Scientist: The target is a DUF2187 domain-containing protein from Brevibacillus: MDIFYNTNFKERNGQITECEVQKFEHGVKTQSVTLKVGTICKMETSKRAESESQFREGTIEEFIRDNIGNPMWAAIRFFDTNRVMRVELITLI

The starting design is an 84-residue minibinder: QELTPEEREASSRVARAVFDAVSRAGSAEELRREQREAARTLIREEGISKEEVVRLAERFLKDFKDTNPMARGTRDLIQFAEQL

This is the structural model for those sequences.
Amino acid sequence: MDIFYNTNFKERNGQITECEVQKFEHGVKTQSVTLKVGTICKMETSKRAESESQFREGTIEEFIRDNIGNPMWAAIRFFDTNRVMRVELITLI
Amino acid sequence: QELTPEEREASSRVARAVFDAVSRAGSAEELRREQREAARTLIREEGISKEEVVRLAERFLKDFKDTNPMARGTRDLIQFAEQL
Repeated sequence: MDIFYNTNFKERNGQITECEVQKFEHGVKTQSVTLKVGTICKMETSKRAESESQFREGTIEEFIRDNIGNPMWAAIRFFDTNRVMRVELITLI
Repeated sequence: QELTPEEREASSRVARAVFDAVSRAGSAEELRREQREAARTLIREEGISKEEVVRLAERFLKDFKDTNPMARGTRDLIQFAEQL
């Protein structure tokens, strides 16, 4: 299956302020989402195909880079627990 | 504006070649080497004309900011395809 993801990002003073997460299918961009510090994200927590979807919401506080400097995660403060967790950017598309 | 099935397949192969090379390369020098080989493979082995490789890659390039490694990888592919 020919699917891959890419991120574009903007930064200020060395901190990433905005990410565009892009999904490519067969070489064509089919989806993209722009995420910023402060964006409220709604995330599905259920993995079962047949089960009713469960969702959590939180606010992006920062973007976290991988070993080569590309944004890979968002640090999200979840409303239900008030705790910050790393969430992979590709799951937020 | 809609691609034919053949153009869509060629576009997929061009995009995959760039993505794979960017993912594998550990340096700018290695990336250029990877893309030289990718251009040869696409044109001489897979039979995509160099004009089509360049056109499809230029379209693909528009999705990336200049600082994105995918942009450099795509530009390198175009450069080498034009040399064949």

Where do they meet?

Colleague: Mostly along the target's strands. From binder helix 1, A15 and F19 cover target F4, while S12 and R16 make polar contacts with target D2. Binder F60 and D63 in helix 3, with F64, K65 and N68 in the following loop, span a patch that includes target F4, F24, N6 and N8. All structures and binding outcomes here are predictions from a modelled interface, with nothing measured. Each candidate is built on and compared with the reference, the best design so far.

Scientist: What happens with A to F at position 15 and F to R at position 60?

Colleague: Predicted affinity decreases sharply. Binder A15 sits against target F4 and G27, and F60 against target F4 and F24; the candidate cannot be placed reliably. Crowding at 15 or a charge among aromatic rings could be responsible.

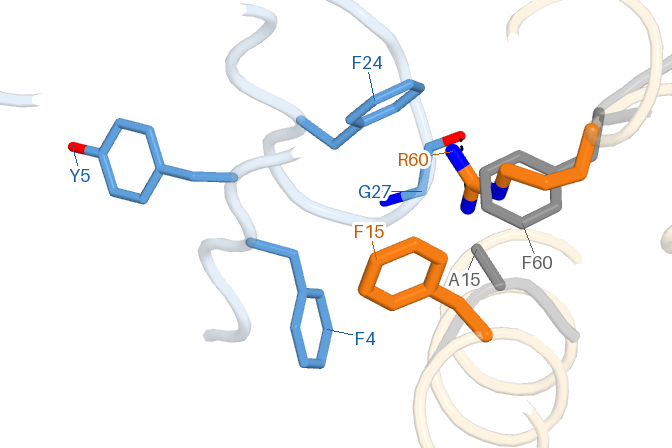
Binder A15 to F and F60 to R near target F4, F24 and G27, with old side chains gray, new ones orange and target residues blue. Here and below, any dashes link polar atoms that lie close in one sampled model; a bond that most other predictions lack is treated as absent in the text.

Scientist: And K to R at position 65, with N to L at position 68?

Colleague: The calculation strongly disfavors the pair. Both original residues hydrogen-bond to target N8, and N68 also to the target's T7 backbone. No dependable binding mode emerges, perhaps because leucine's side chain cannot hydrogen-bond.

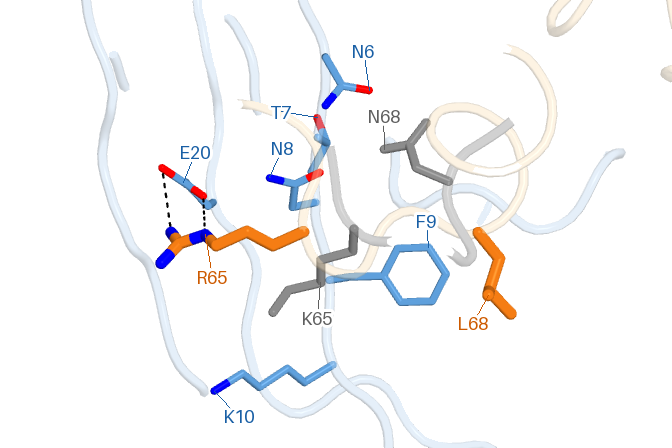
Binder K65 to R and N68 to L near target T7 and N8.

Scientist: What about F to L at position 64 and K to E at position 65?

Colleague: The predicted effect is negative. Binder F64 rests on target N6 and F24, and K65 on target N8. The new placement is uncertain, and neither mutation can be singled out.

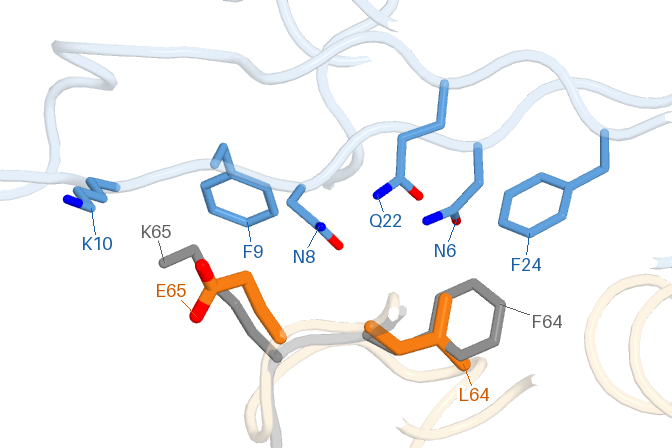
Binder F64 to L and K65 to E near target N6, N8 and F24.

Scientist: And F to V at position 64 alone?

Colleague: That is expected to reduce affinity greatly, and no convincing complex forms. Valine is probably too short to replace the ring lying across target N6 and F24.

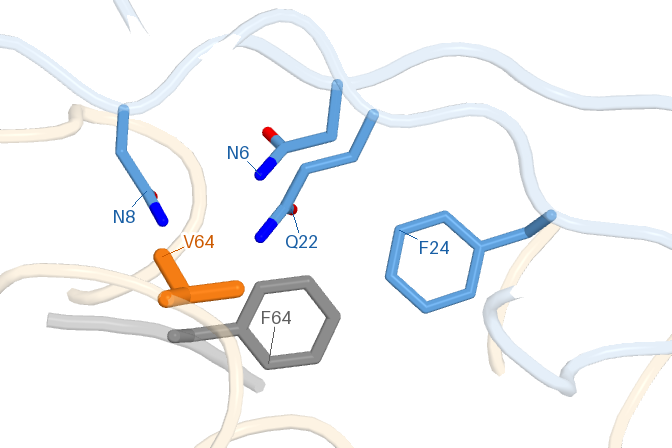
Binder F64 to V near target N6 and F24.

Scientist: How does D to N at position 63 fare?

Colleague: Predicted affinity increases, making this the reference. N63 keeps the backbone hydrogen bonds with target N8 and Q22 and the contact with F24, but gives up the salt bridge to target K29. Binder R8 also settles against target H26. Possibly the salt bridge does not repay the cost of stripping water from aspartate.

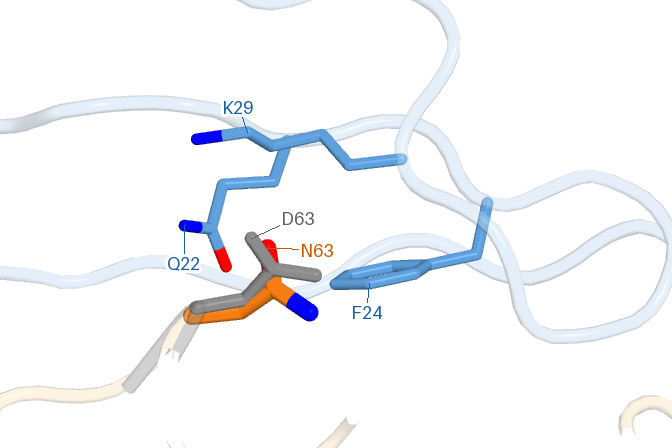
Binder D63 to N near target Q22, F24 and K29.

Scientist: Suppose we combine S to F at position 12, A to I at position 15 and F to K at position 64?

Colleague: The modelled interface deteriorates severely, leaving no trustworthy placement. The candidate removes the serine that bonds to target D2, adds bulk beside target G27 and replaces the ring on target F24 with a charge. Any of these could contribute.

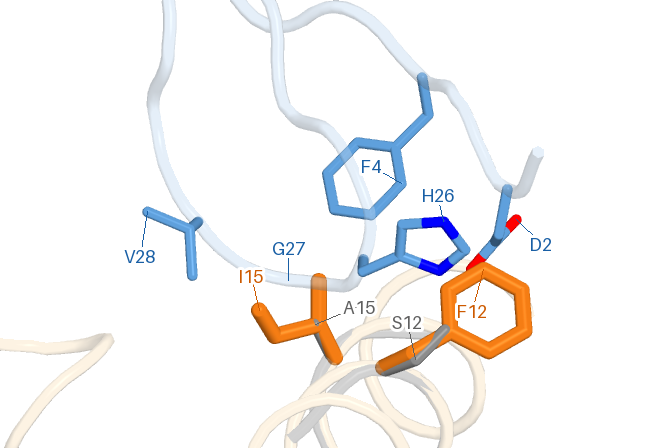
Binder S12 to F and A15 to I, overlaid on the earlier pose, near target D2, F4 and G27.

Scientist: What does P to R at position 69 do?

Colleague: Predicted affinity is essentially unchanged, so the reference stays. This helix 4 position is peripheral: proline grazes target N70, and arginine grazes target I68.

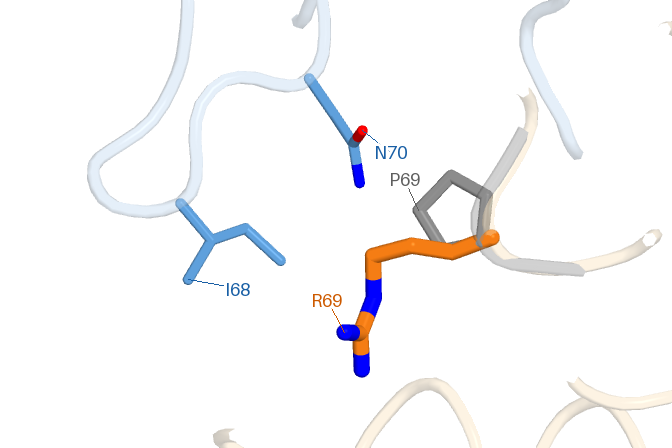
Binder P69 to R near target I68 and N70.

Scientist: And N to H at position 63, with T to N at position 67?

Colleague: The modelled interface improves, and both carry forward. H63 retains asparagine's contacts and reaches target K29. In the loop, T67 has no steady partner, whereas N67 lies against target F9 and hydrogen-bonds to its backbone. Binder N68 also gains a bond to target N6. Either mutation could supply the benefit.

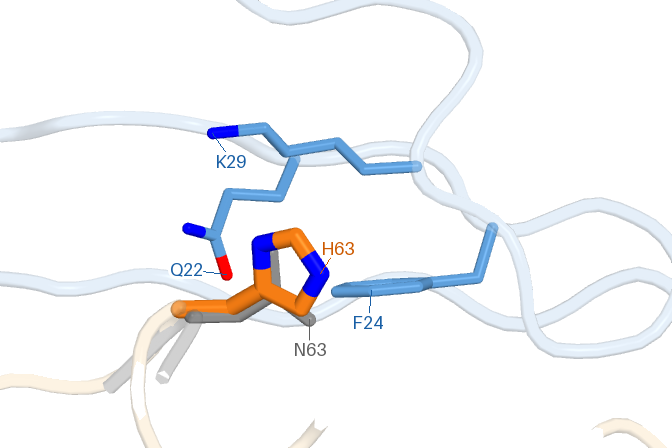
Binder N63 to H near target Q22, F24 and K29.

Scientist: How about S to H at position 12 and A to W at position 15?

Colleague: The predicted effect is strongly negative. H12 touches target D2 without serine's hydrogen bond, and W15 meets target F4 and Y5 instead of F4 and G27. The binder shifts, plausibly to accommodate the bulk: R16 loses its salt bridge to target D2, F19 leaves target F4, and F60 leaves target F24.

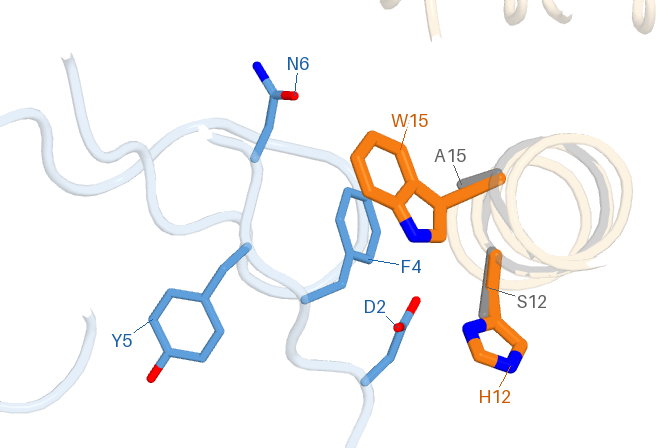
Binder S12 to H and A15 to W near target D2, F4 and Y5, with the old binder overlaid on the new pose.

Scientist: What of S to L at position 11, K to F at position 65 and P to R at position 69?

Colleague: The calculation favors this candidate, which becomes the reference. L11 rests against target G27, which serine only brushes. F65 keeps the contacts with target N8 and K10, adds F9, and removes a positive charge close to K10. R69 remains marginal, while binder M70 gains contact with target N6. Less repulsion and more nonpolar contact are plausible reasons, though their shares are unknown.

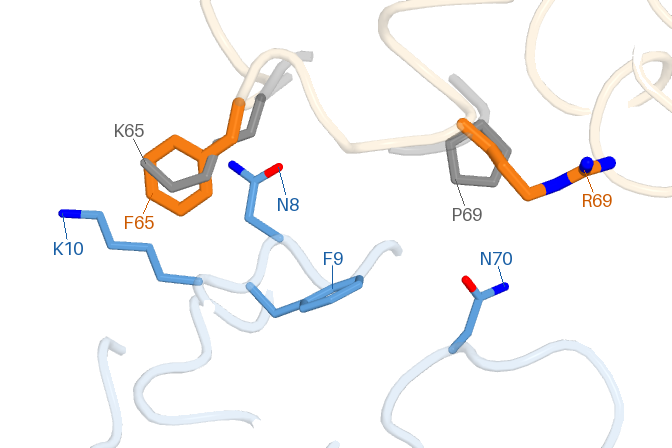
Binder K65 to F and P69 to R near target F9, K10 and N70.

Scientist: And H to N at position 63, F to L at position 64 and N to Y at position 67?

Colleague: Predicted affinity decreases steeply. N63 loses target K29, and L64 loses target F24 and only skims N6. Y67 adds a bond to the target's K10 backbone, which apparently cannot compensate. This fits the earlier sensitivity at position 64.

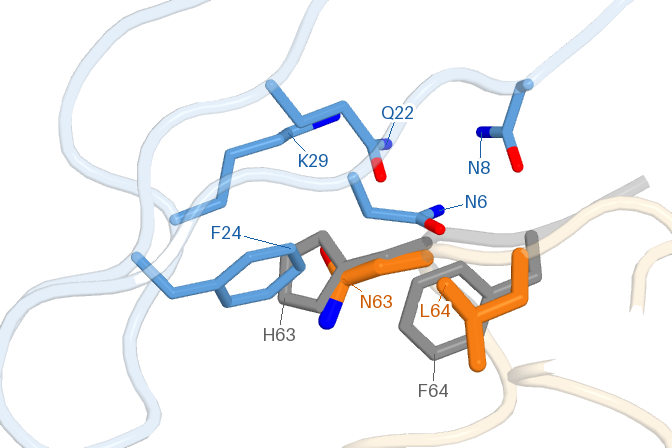
Binder H63 to N and F64 to L near target N6, F24 and K29.

Scientist: What follows from F to V at position 19 and M to Q at position 70?

Colleague: They are expected to reduce affinity substantially. Both original side chains touch target F4, and M70, in helix 4, also meets target N6. The candidate's position is unresolved, but smaller or more polar replacements probably cover F4 poorly.

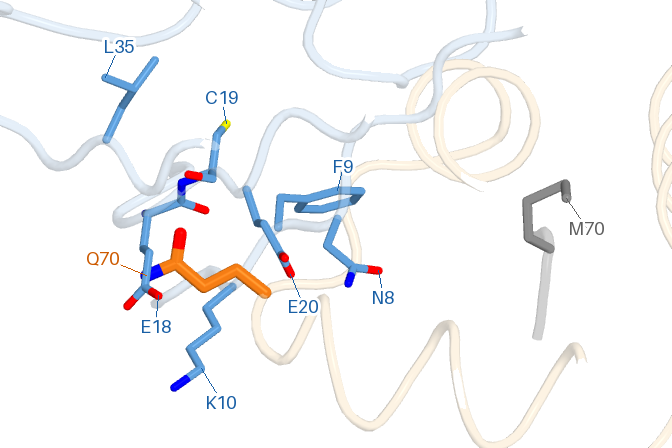
Binder M70 to Q, overlaid on the earlier pose, with target N8, F9, K10 and E20.

Scientist: Consider R to W at position 8, F to Y at position 60 and F to S at position 65.

Colleague: That set is heavily disfavored by the calculation, with no reliable arrangement. Binder R8, in helix 1, hardly reaches target H26. Tyrosine may bury a hydroxyl against target F4 and F24, and serine lacks the ring covering target F9 and K10, but the causes cannot be separated.

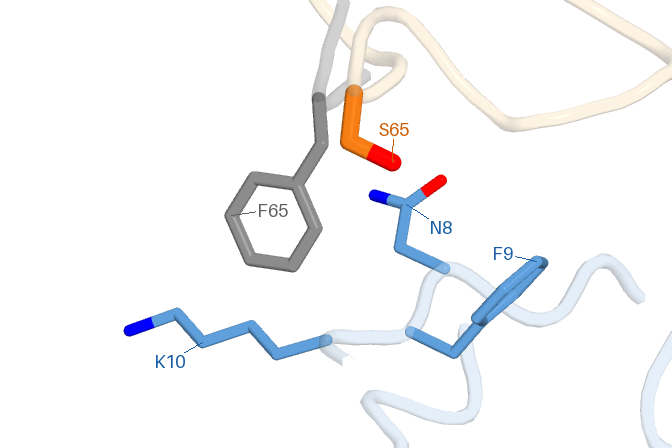
Binder F65 to S near target N8, F9 and K10.

Scientist: And L to T at position 11, R to Q at position 13 and H to D at position 63?

Colleague: The modelled interface deteriorates. T11 still meets target G27, and position 13 has no steady partner either way. D63 restores the salt bridge to target K29, but binder A15 loses target F4 and G27. Aspartate again seems less suitable, although it is not isolated here.

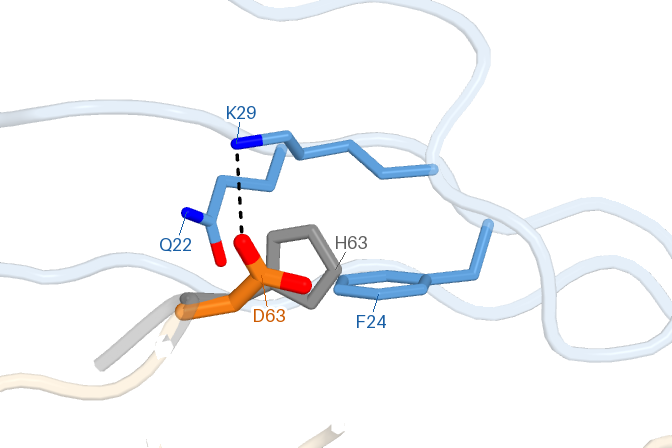
Binder H63 to D near target Q22, F24 and K29.

Scientist: What about L to T at position 11 with S to L at position 12?

Colleague: The predicted effect is about neutral, and the reference stands. T11 has only a glancing contact with target G27. L12 loses the hydrogen bond to target D2 but lies against D2 and H26, which may compensate.

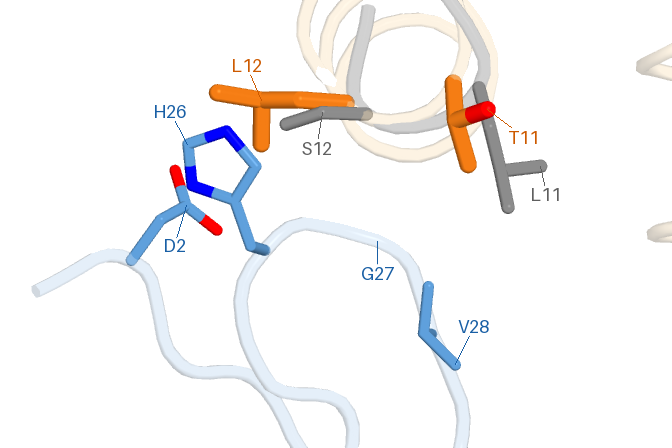
Binder L11 to T and S12 to L near target D2, H26 and G27.

Scientist: And F to I at position 60 with M to L at position 70?

Colleague: Predicted affinity decreases greatly. I60 loses target F4 and F24, while L70 keeps target N6 but loses F4. Both replacements are hydrophobic, so shape and reach appear to matter.

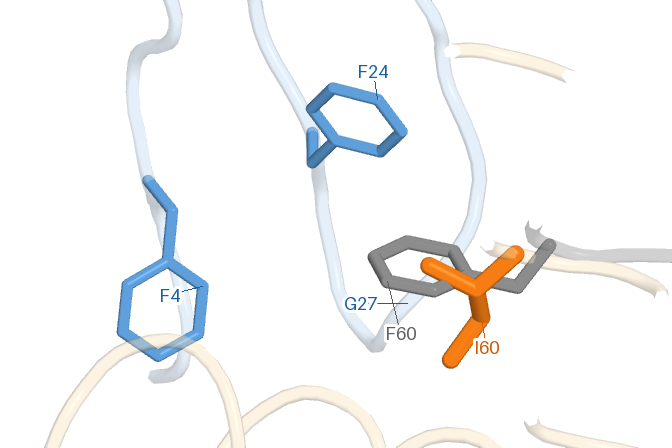
Binder F60 to I near target F4, F24 and G27.

Scientist: Which design comes out best overall?

Colleague: The one carrying L11, H63, F65, N67 and R69, which has a confidently modelled interface and is strongly favored over the start: QELTPEEREALSRVARAVFDAVSRAGSAEELRREQREAARTLIREEGISKEEVVRLAERFLKHFFDNNRMARGTRDLIQFAEQL

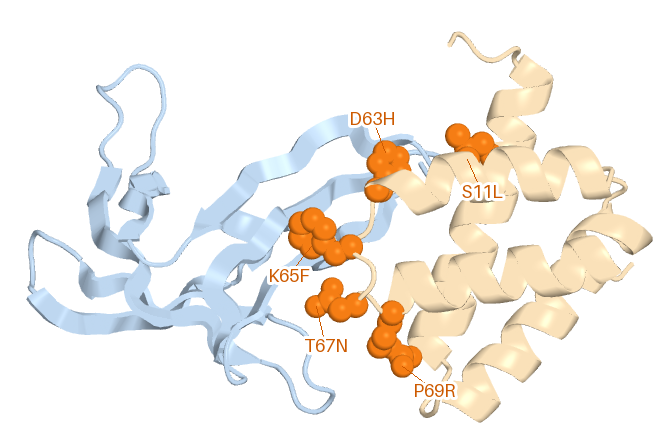
The final complex, with the target pale blue, the binder pale orange and side chains that differ from the start as orange spheres.

Scientist: So what does this target want from a binder?

Colleague: The predictions favor covering target F4 and F24 with binder F19, F60, F64 and M70, beside a small A15. The evidence is clearest for F64, as the others change only in combinations. Around that core, they favor histidine or asparagine over aspartate at 63, phenylalanine at 65 beside target F9 and K10, and asparagines at 67 and 68 to bond with the target's strand backbone. Binder R16 pairs with target D2, while positions 11, 12 and 69 tolerate some variety. The calculations argue against bulk at 15, and against replacing the core rings with charged or smaller aliphatic side chains.